The target was a bacterial DinB-like domain-containing protein.

Target sequence: MSTRNATPEIKLLLALLDEAYDHPAWHGPNLRGALRGLSGEQAVWRPAPGRNSIWQIALHCAYWKYAVYRRLSGEGTRGSFPRKPSNWPALPARCGAASWKGDLALLDEQHRRLREGVAAFPAERLGRPLGKSTAVRLIYGIAAHDLYHAGQVRLLIKLSGGKRKGKRS

Starting minibinder sequence: MKTAEEILDILQEADSQMENNSPESMAKIFEMLQDNGFSELTEEDFADIYELILYFKKYIEENK

Backbone model:
């Protein structure tokens, strides 16, 4: 579906999604940019027992892009998300570079599918009830979710840099 | 004892907030289902609240 005929509302929502995830924005940081260049070792680090790592945050974001896409499309036909459990998927048994690259690709794919779903979404249905919410609230909400977690990712990078300055050990 | 329609409304209210898909909230939801005659439904069969919503929508339609 071409976006050249998109309404101002759809265009705005796509801009929010793009700028929150991987497009330049006047505010600067976005989720994918915050993840750029991180190694699996950086991503697996936790600031304390029981606290989330960057890797867990990336999987959480991938899950919720999938979850929003299902709610917008109305299609429950594809079954479960390919990581378990829902909401906060577990890290892989081996947290190496290949696993990290694969989970970043999963995140990118879920964002792509979500964006396509929003681009094709009928503007007249943006206010349609989805249970006790609406499509438009889910869409701008998931964009805001990316920025919320981008802030957490950037903080975790700074905290881990302080903890790992003596890396010769 | 809650009807299927009342359960669906409760599920839709819960699904209006992302945080209600937490393990704690899901456990309480399945307690409620068990208390209202739906003890055959288990957490391992439903990934999130939305899957329960789809189940109850179908259940209500099939039992009209």
């Amino acid at each position: 579906m071409s976006t050249r005929n998109a309404t101002p509302e759809i265009k705005l929502l796509l801009a929010l999604l793009d700028e929150a995830y991987d497009h330049p924005a006047w505010h600067g940081p976005n989720l994918r940019g915050a993840l750029r260049g991180l190694s699996g070792e950086q991503a697996v680090w936790r600031p304390a027992p029981g606290r989330n790592s960057i890797w867990q945050i990336a999987l959480h974001c991938a899950y919720w892009k999938y979850a929003v896409y299902r709610r917008l499309s109305g299609e429950g036909t594809r079954g479960s998300f390919p990581r378990k459990p829902s909401n906060w998927p577990a890290l892989p048994a081996r947290c190496g570079a290949a696993s990290w690259k694969g989970d970043l690709a999963l995140l990118d794919e879920q964002h792509r599918r979500l964006r396509e779903g929003v681009a094709a979404f009928p503007a007249e249905r943006l206010g349609r009830p989805l249970g006790k919410s609406t499509a438009v609230r889910l869409i701008y909400g998931i964009a805001a979710h990316d920025l919320y977690h981008a802030g957490q990712v950037r903080l975790l990078i700074k905290l881990s840099g302080g903890k790992r300055k003596g890396k010769r050990s | 004892m809650k009807t299927a329609e009342e359960i669906l409304d409760i599920l839709q209210e819960a699904d209006s907030q992302m945080e209600n898909n937490s393990p704690e909230s899901m456990a309480k939801i399945f307690e409620m289902l068990q208390d209202n005659g739906f003890s055959e439904l288990t957490e391992e069969d439903f990934a999130d609240i939305y899957e329960l919503i789809l189940y109850f929508k179908k259940y209500i339609e099939e039992n009209k």

All structures and binding effects described here were computed rather than measured.

The first round tried Asp48→Trp in a binder loop, where aspartate hydrogen-bonded to target Tyr63 and formed a salt bridge with Arg71. The variant was predicted to bind less tightly than the parent sequence, meaning the best design so far, and was dropped. It could not be placed reliably on the target, perhaps because a bulky, uncharged ring could not replace those polar interactions.

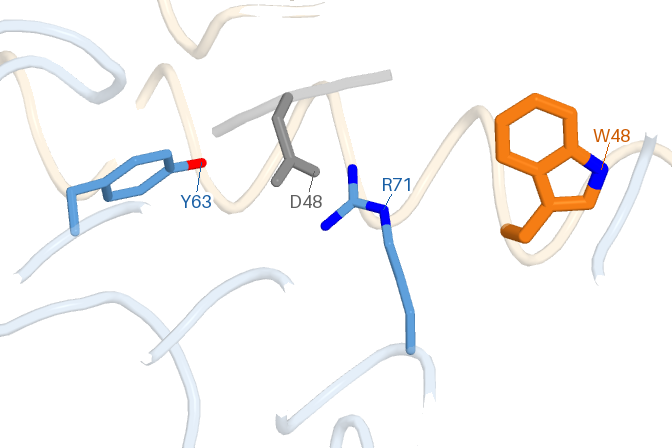
Asp48→Trp overlaid on the earlier pose near target Tyr63 and Arg71, with the old side chain gray, the new orange and target residues blue. Dashes in these pictures mark polar contacts in a single prediction; the text follows the consensus of the predictions, so the two can differ.

Next came Glu13→Val in the binder's first helix, where glutamate rested against target Lys132. Relative to the parent sequence, modelled association hardly changed, and glutamate stayed. Valine touched the same lysine, suggesting that this contact needed no charge.

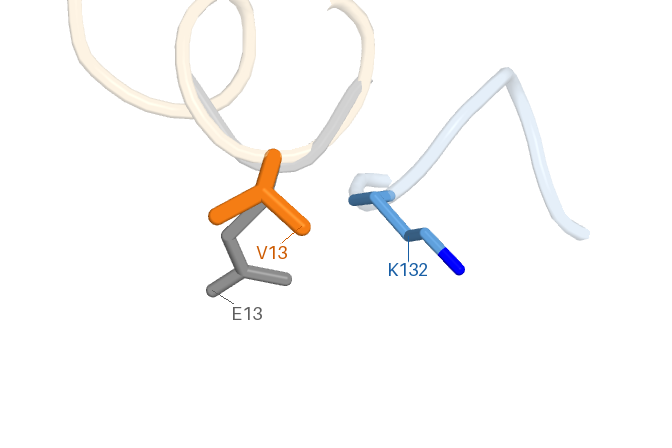
Glu13→Val beside target Lys132.

Glu51→Gln, in the binder's third helix, replaced a residue that lay against target Arg70 in a salt bridge. Binding was expected to be far weaker, and the substitution was discarded. No dependable pose emerged. Glutamine is about the same size but neutral, so the charge probably mattered.

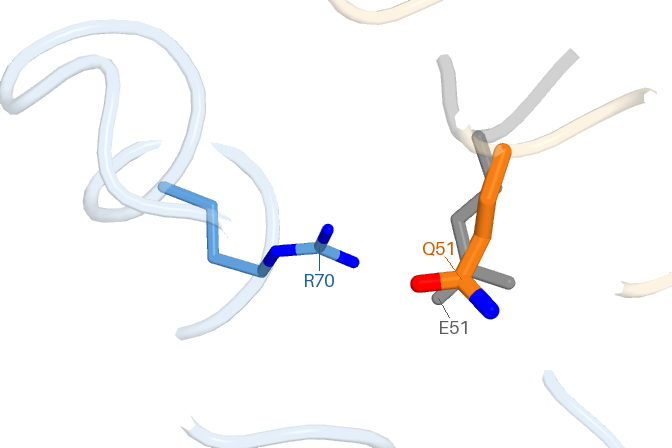
Glu51→Gln overlaid on the earlier pose near target Arg70.

Tyr50→Asp removed a neighboring ring that leaned on target Arg70 and Arg71. This variant was predicted to bind less tightly, so tyrosine stayed. The binder adopted a different pose, with aspartate forming salt bridges to target Arg78 and Lys84 and a hydrogen bond to the Gly79 backbone. These apparently did not compensate for the lost packing.

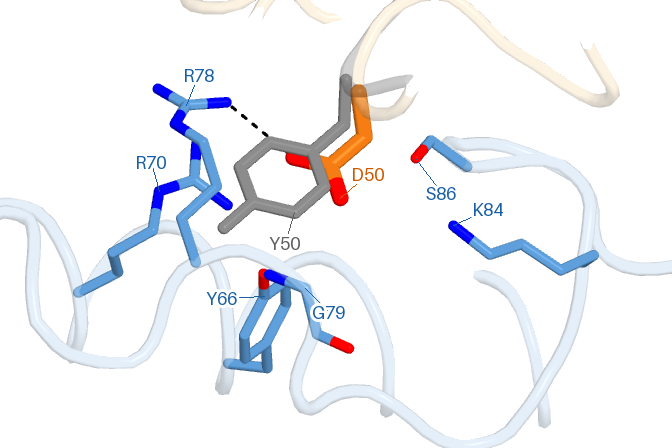
Tyr50→Asp near target Arg70, Arg78, Gly79 and Lys84, with the old binder overlaid on the new pose.

Glu51→Asp shortened the binder's acidic partner for target Arg70. It strengthened the modelled association and entered the parent sequence. Aspartate kept the salt bridge and also touched target Arg78, although binder Ala47 lost its backbone hydrogen bond to target Ser86. The shorter acid may have fitted better between the arginines.

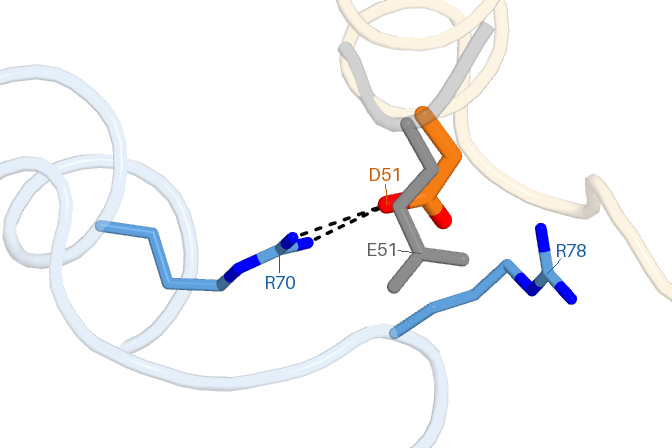
Glu51→Asp beside target Arg70 and Arg78.

Asp9→Glu lengthened a first-helix residue that formed a salt bridge with target Lys132. There was reason to expect weaker binding, and aspartate was retained. The bridge survived and binder Ala47 regained its bond to target Ser86, so the contacts did not explain the decline.

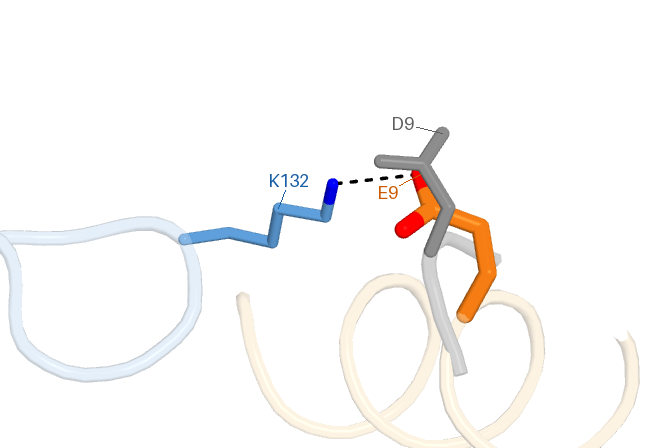
Asp9→Glu beside target Lys132.

Gln12→Glu put a charge where the first helix met target Gly131 and Lys132. Taken alone, it gave looser predicted binding and was set aside. The packing persisted, while binder Ala47, Asp48 and Asp51 gained bonds to target Ser86, Arg70 and Gly79, respectively. The contacts offered no clear cause, though partly burying an unpaired charge may have been costly.

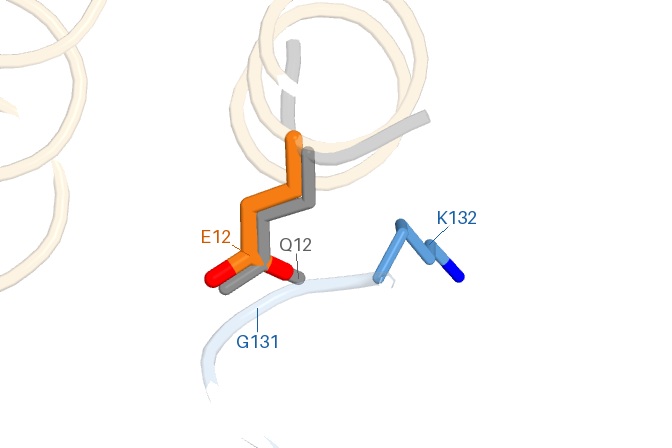
Gln12→Glu beside target Gly131 and Lys132.

One helical turn along, Ser16→Ala removed the hydroxyl from another neighbor of target Lys132. Computed association weakened sharply, and serine stayed. Alanine still touched the lysine, binder Glu13 now did too, and binder Ala47 bonded to target Ser86. The hydroxyl seemed important for a reason these contacts did not reveal.

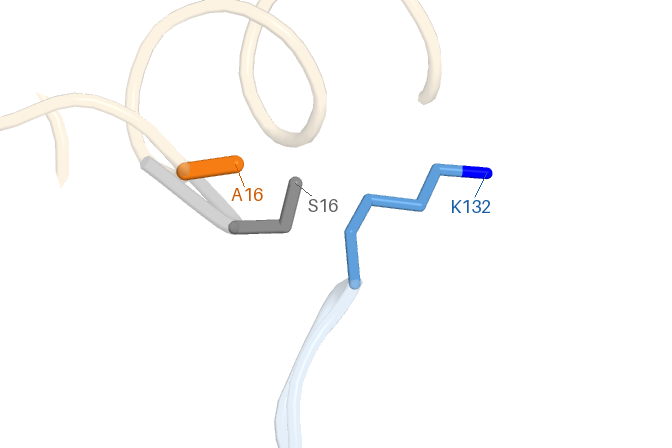
Ser16→Ala beside target Lys132.

The next round tried Ala47→Glu at a binder loop position that only grazed target Ser86. Binding was expected to be stronger, and Glu47 joined Asp51 in the parent sequence. Glutamate nestled against target Tyr63, Tyr66 and Gly79, formed a salt bridge with Arg70, and hydrogen-bonded to Tyr66 and the backbones of Ser80 and Phe81. Its own backbone bonded to target Ser86, and binder Asp51 gained a bond to the target's Gly79 backbone. The long acid probably filled a polar pocket that alanine could not reach.

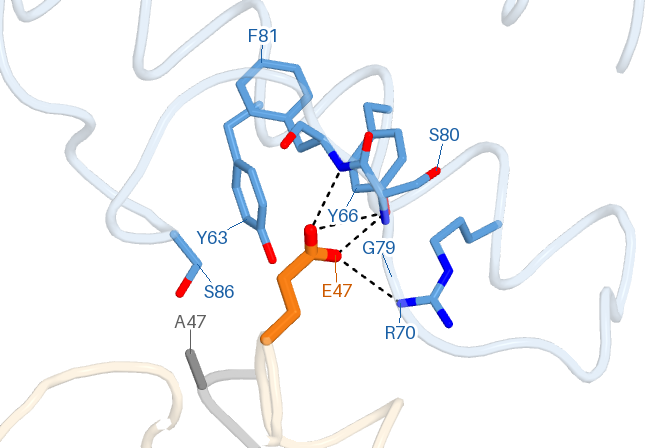
Ala47→Glu among target Tyr63, Tyr66, Arg70, Gly79, Ser80, Phe81 and Ser86.

Leu54→Glu changed a third-helix residue resting on target Gly76. The variant was predicted to bind less tightly than the parent sequence and was dropped. Glutamate found no lasting contact, possibly because nearby target Glu75 repelled it.

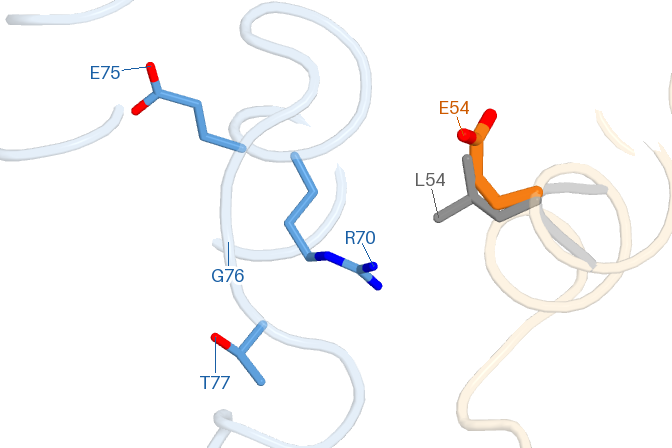
Leu54→Glu near target Arg70, Glu75, Gly76 and Thr77.

Gln34→Arg altered a position in the binder's second helix that had no consistent contact with the target. Modelled association was essentially unaltered, and glutamine stayed. Arginine found no partner either, presumably lying too far from the interface.

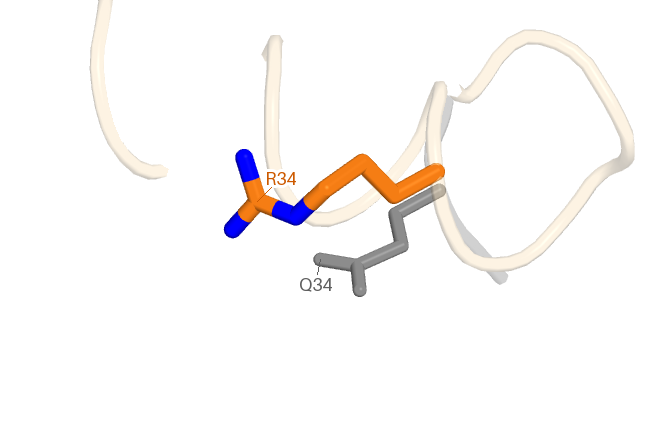
Gln34→Arg, with no target residue near enough to show.

Phe46→Tyr added a hydroxyl to a binder loop residue that brushed target Arg78. Binding was expected to be neither stronger nor weaker, so the parent sequence stood. Tyrosine packed against Arg78, while binder Glu47 traded contacts with target Tyr63 and Tyr66 for Pro85 and the Ser86 backbone. Gains and losses may have cancelled.

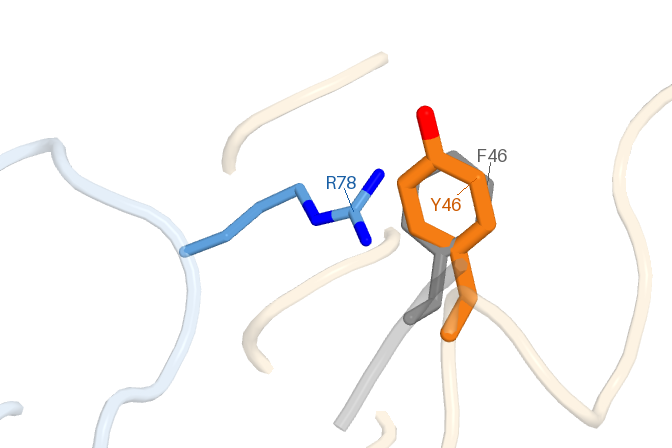
Phe46→Tyr beside target Arg78.

Asp48→Leu revisited the loop residue bonded to target Tyr63 and Arg71. Predicted binding was far less tight, and leucine was rejected. No trustworthy placement was found. As with tryptophan, a hydrophobic side chain seemed a poor partner for a hydroxyl and a positive charge, even with less bulk.

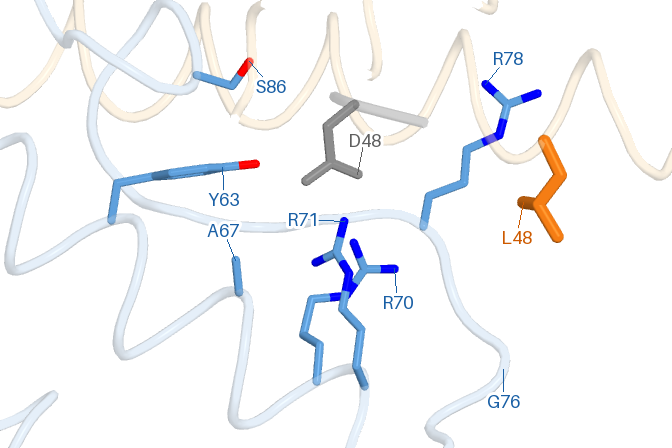
Asp48→Leu overlaid on the earlier pose near target Tyr63, Ala67, Arg70 and Arg71.

Phe46→Met exchanged the ring skimming target Arg78 for a flexible chain. Relative to the parent sequence, it weakened the computed association and was not kept. Methionine also only skimmed Arg78, but binder Glu47 lost its packing against target Tyr63 and Tyr66 and its bridge to Arg70. An aromatic ring may have helped support that bridge, which survived with tyrosine.

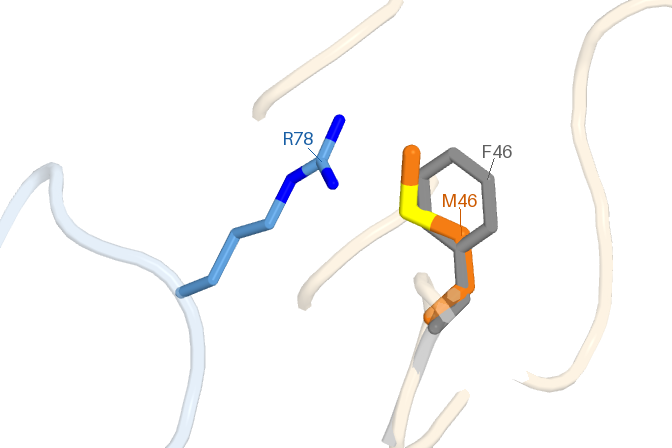
Phe46→Met beside target Arg78.

Asp15→Glu extended the first-helix acid paired with target Arg71. There was reason to expect much weaker binding, so aspartate remained. Glutamate kept the bridge and packed against Arg71, and the binder gained contacts with target Asn87 and Arg78. However, binder Asp48 lost its own bridge to Arg71, and Glu47 lost contact with target Tyr63. The extra length probably disturbed the sharing of that arginine.

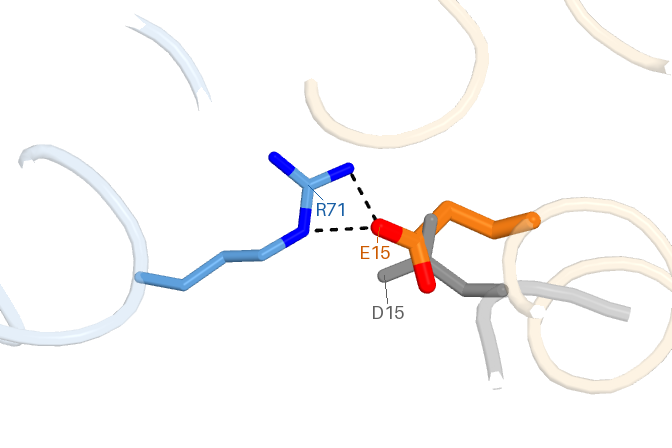
Asp15→Glu beside target Arg71.

Glu47→Ile replaced the loop acid bonded to target Tyr66, Arg70, Ser80, Phe81 and Ser86. This variant was predicted to bind far less tightly and was discarded. Isoleucine retained only packing against target Tyr66 and Gly79, while binder Pro23 picked up target Pro85. The pocket apparently needed polar partners as well as filling.

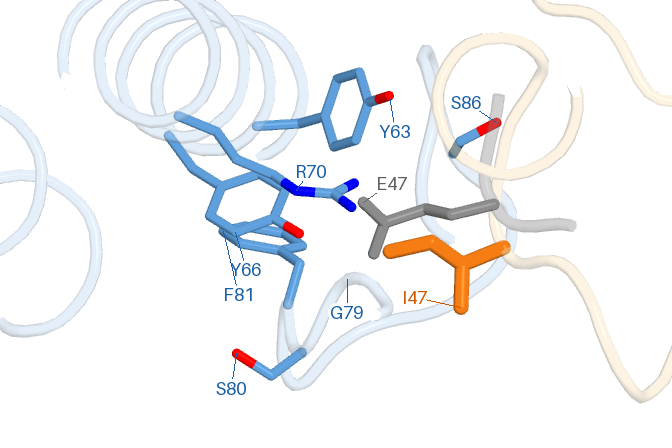
Glu47→Ile among target Tyr63, Tyr66, Arg70, Gly79, Ser80, Phe81 and Ser86.

Leu54→Gln placed a neutral amide where the third helix touched target Gly76. Modelled association stayed about the same, and leucine was kept. Glutamine merely brushed target Thr77, suggesting that glutamate's earlier penalty came more from charge than from lost packing.

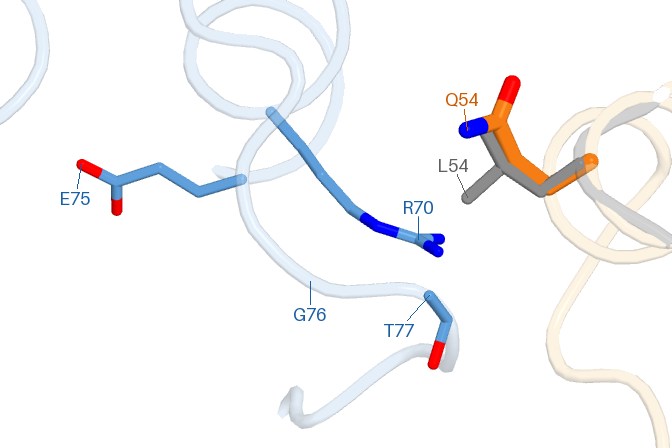
Leu54→Gln near target Arg70, Glu75, Gly76 and Thr77.

Asp51→Ala trimmed the third-helix residue that bridged to target Arg70, touched Arg78 and bonded to the Gly79 backbone. Binding was expected to be much weaker, and aspartate stayed. The variant had no reliable pose, which, as with glutamine here, pointed to a need for negative charge.

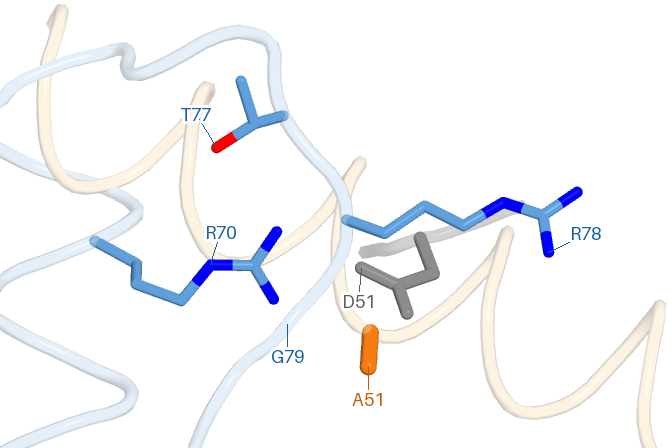
Asp51→Ala overlaid on the earlier pose near target Arg70, Thr77, Arg78 and Gly79.

Tyr50→Ile put a branched side chain in place of the ring lying against target Arg70 and Arg71. Taken alone, it greatly loosened predicted binding and was rejected. Its placement was uncertain. Since aspartate had also fared worse, the arginines probably favored a broad aromatic surface over charge or hydrophobicity alone.

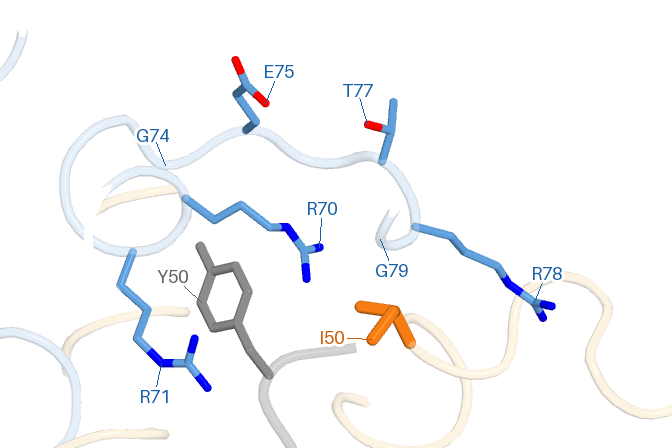
Tyr50→Ile overlaid on the earlier pose near target Arg70, Arg71 and Arg78.

The best design overall carried Glu51→Asp and Ala47→Glu. It had a confidently modelled interface and was predicted to bind far better than the start.

Final sequence: MKTAEEILDILQEADSQMENNSPESMAKIFEMLQDNGFSELTEEDFEDIYDLILYFKKYIEENK

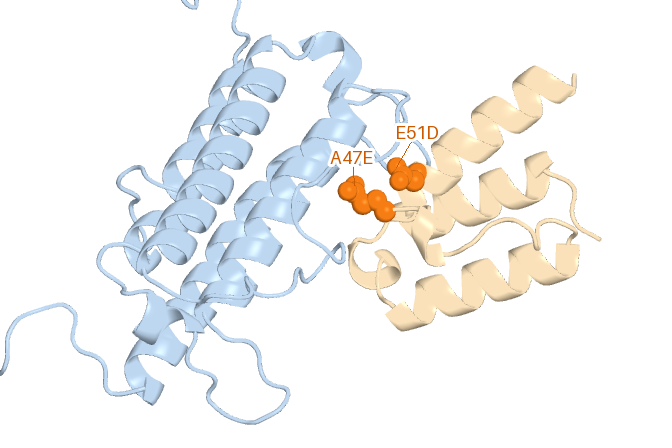
The final complex, with the target pale blue, the binder pale orange, and the Glu47 and Asp51 side chains as orange spheres.

For this target, the predictions favored acids of particular lengths around Arg70 and Arg71. On the binder, that meant glutamate at 47 to reach the polar pocket, aspartate at 51 to pair with target Arg70, and aspartates at 15 and 48 to share target Arg71. They also favored tyrosine at 50 against both arginines, an aromatic ring at 46, and Asp9, Gln12 and Ser16 facing target Lys132. Binder Met18 and Asn21 contacted target Trp64 but were never varied, while positions 13 and 34 tolerated the substitutions tried.

The predictions argued against neutralizing binder positions 47, 48 or 51, lengthening the aspartates at 9, 15 or 51, losing the rings at 46 or 50, and removing the hydroxyl at 16. They also disfavored new acids at 12 and 54, so added negative charge appeared useful only where it could reach a partner without sacrificing important packing.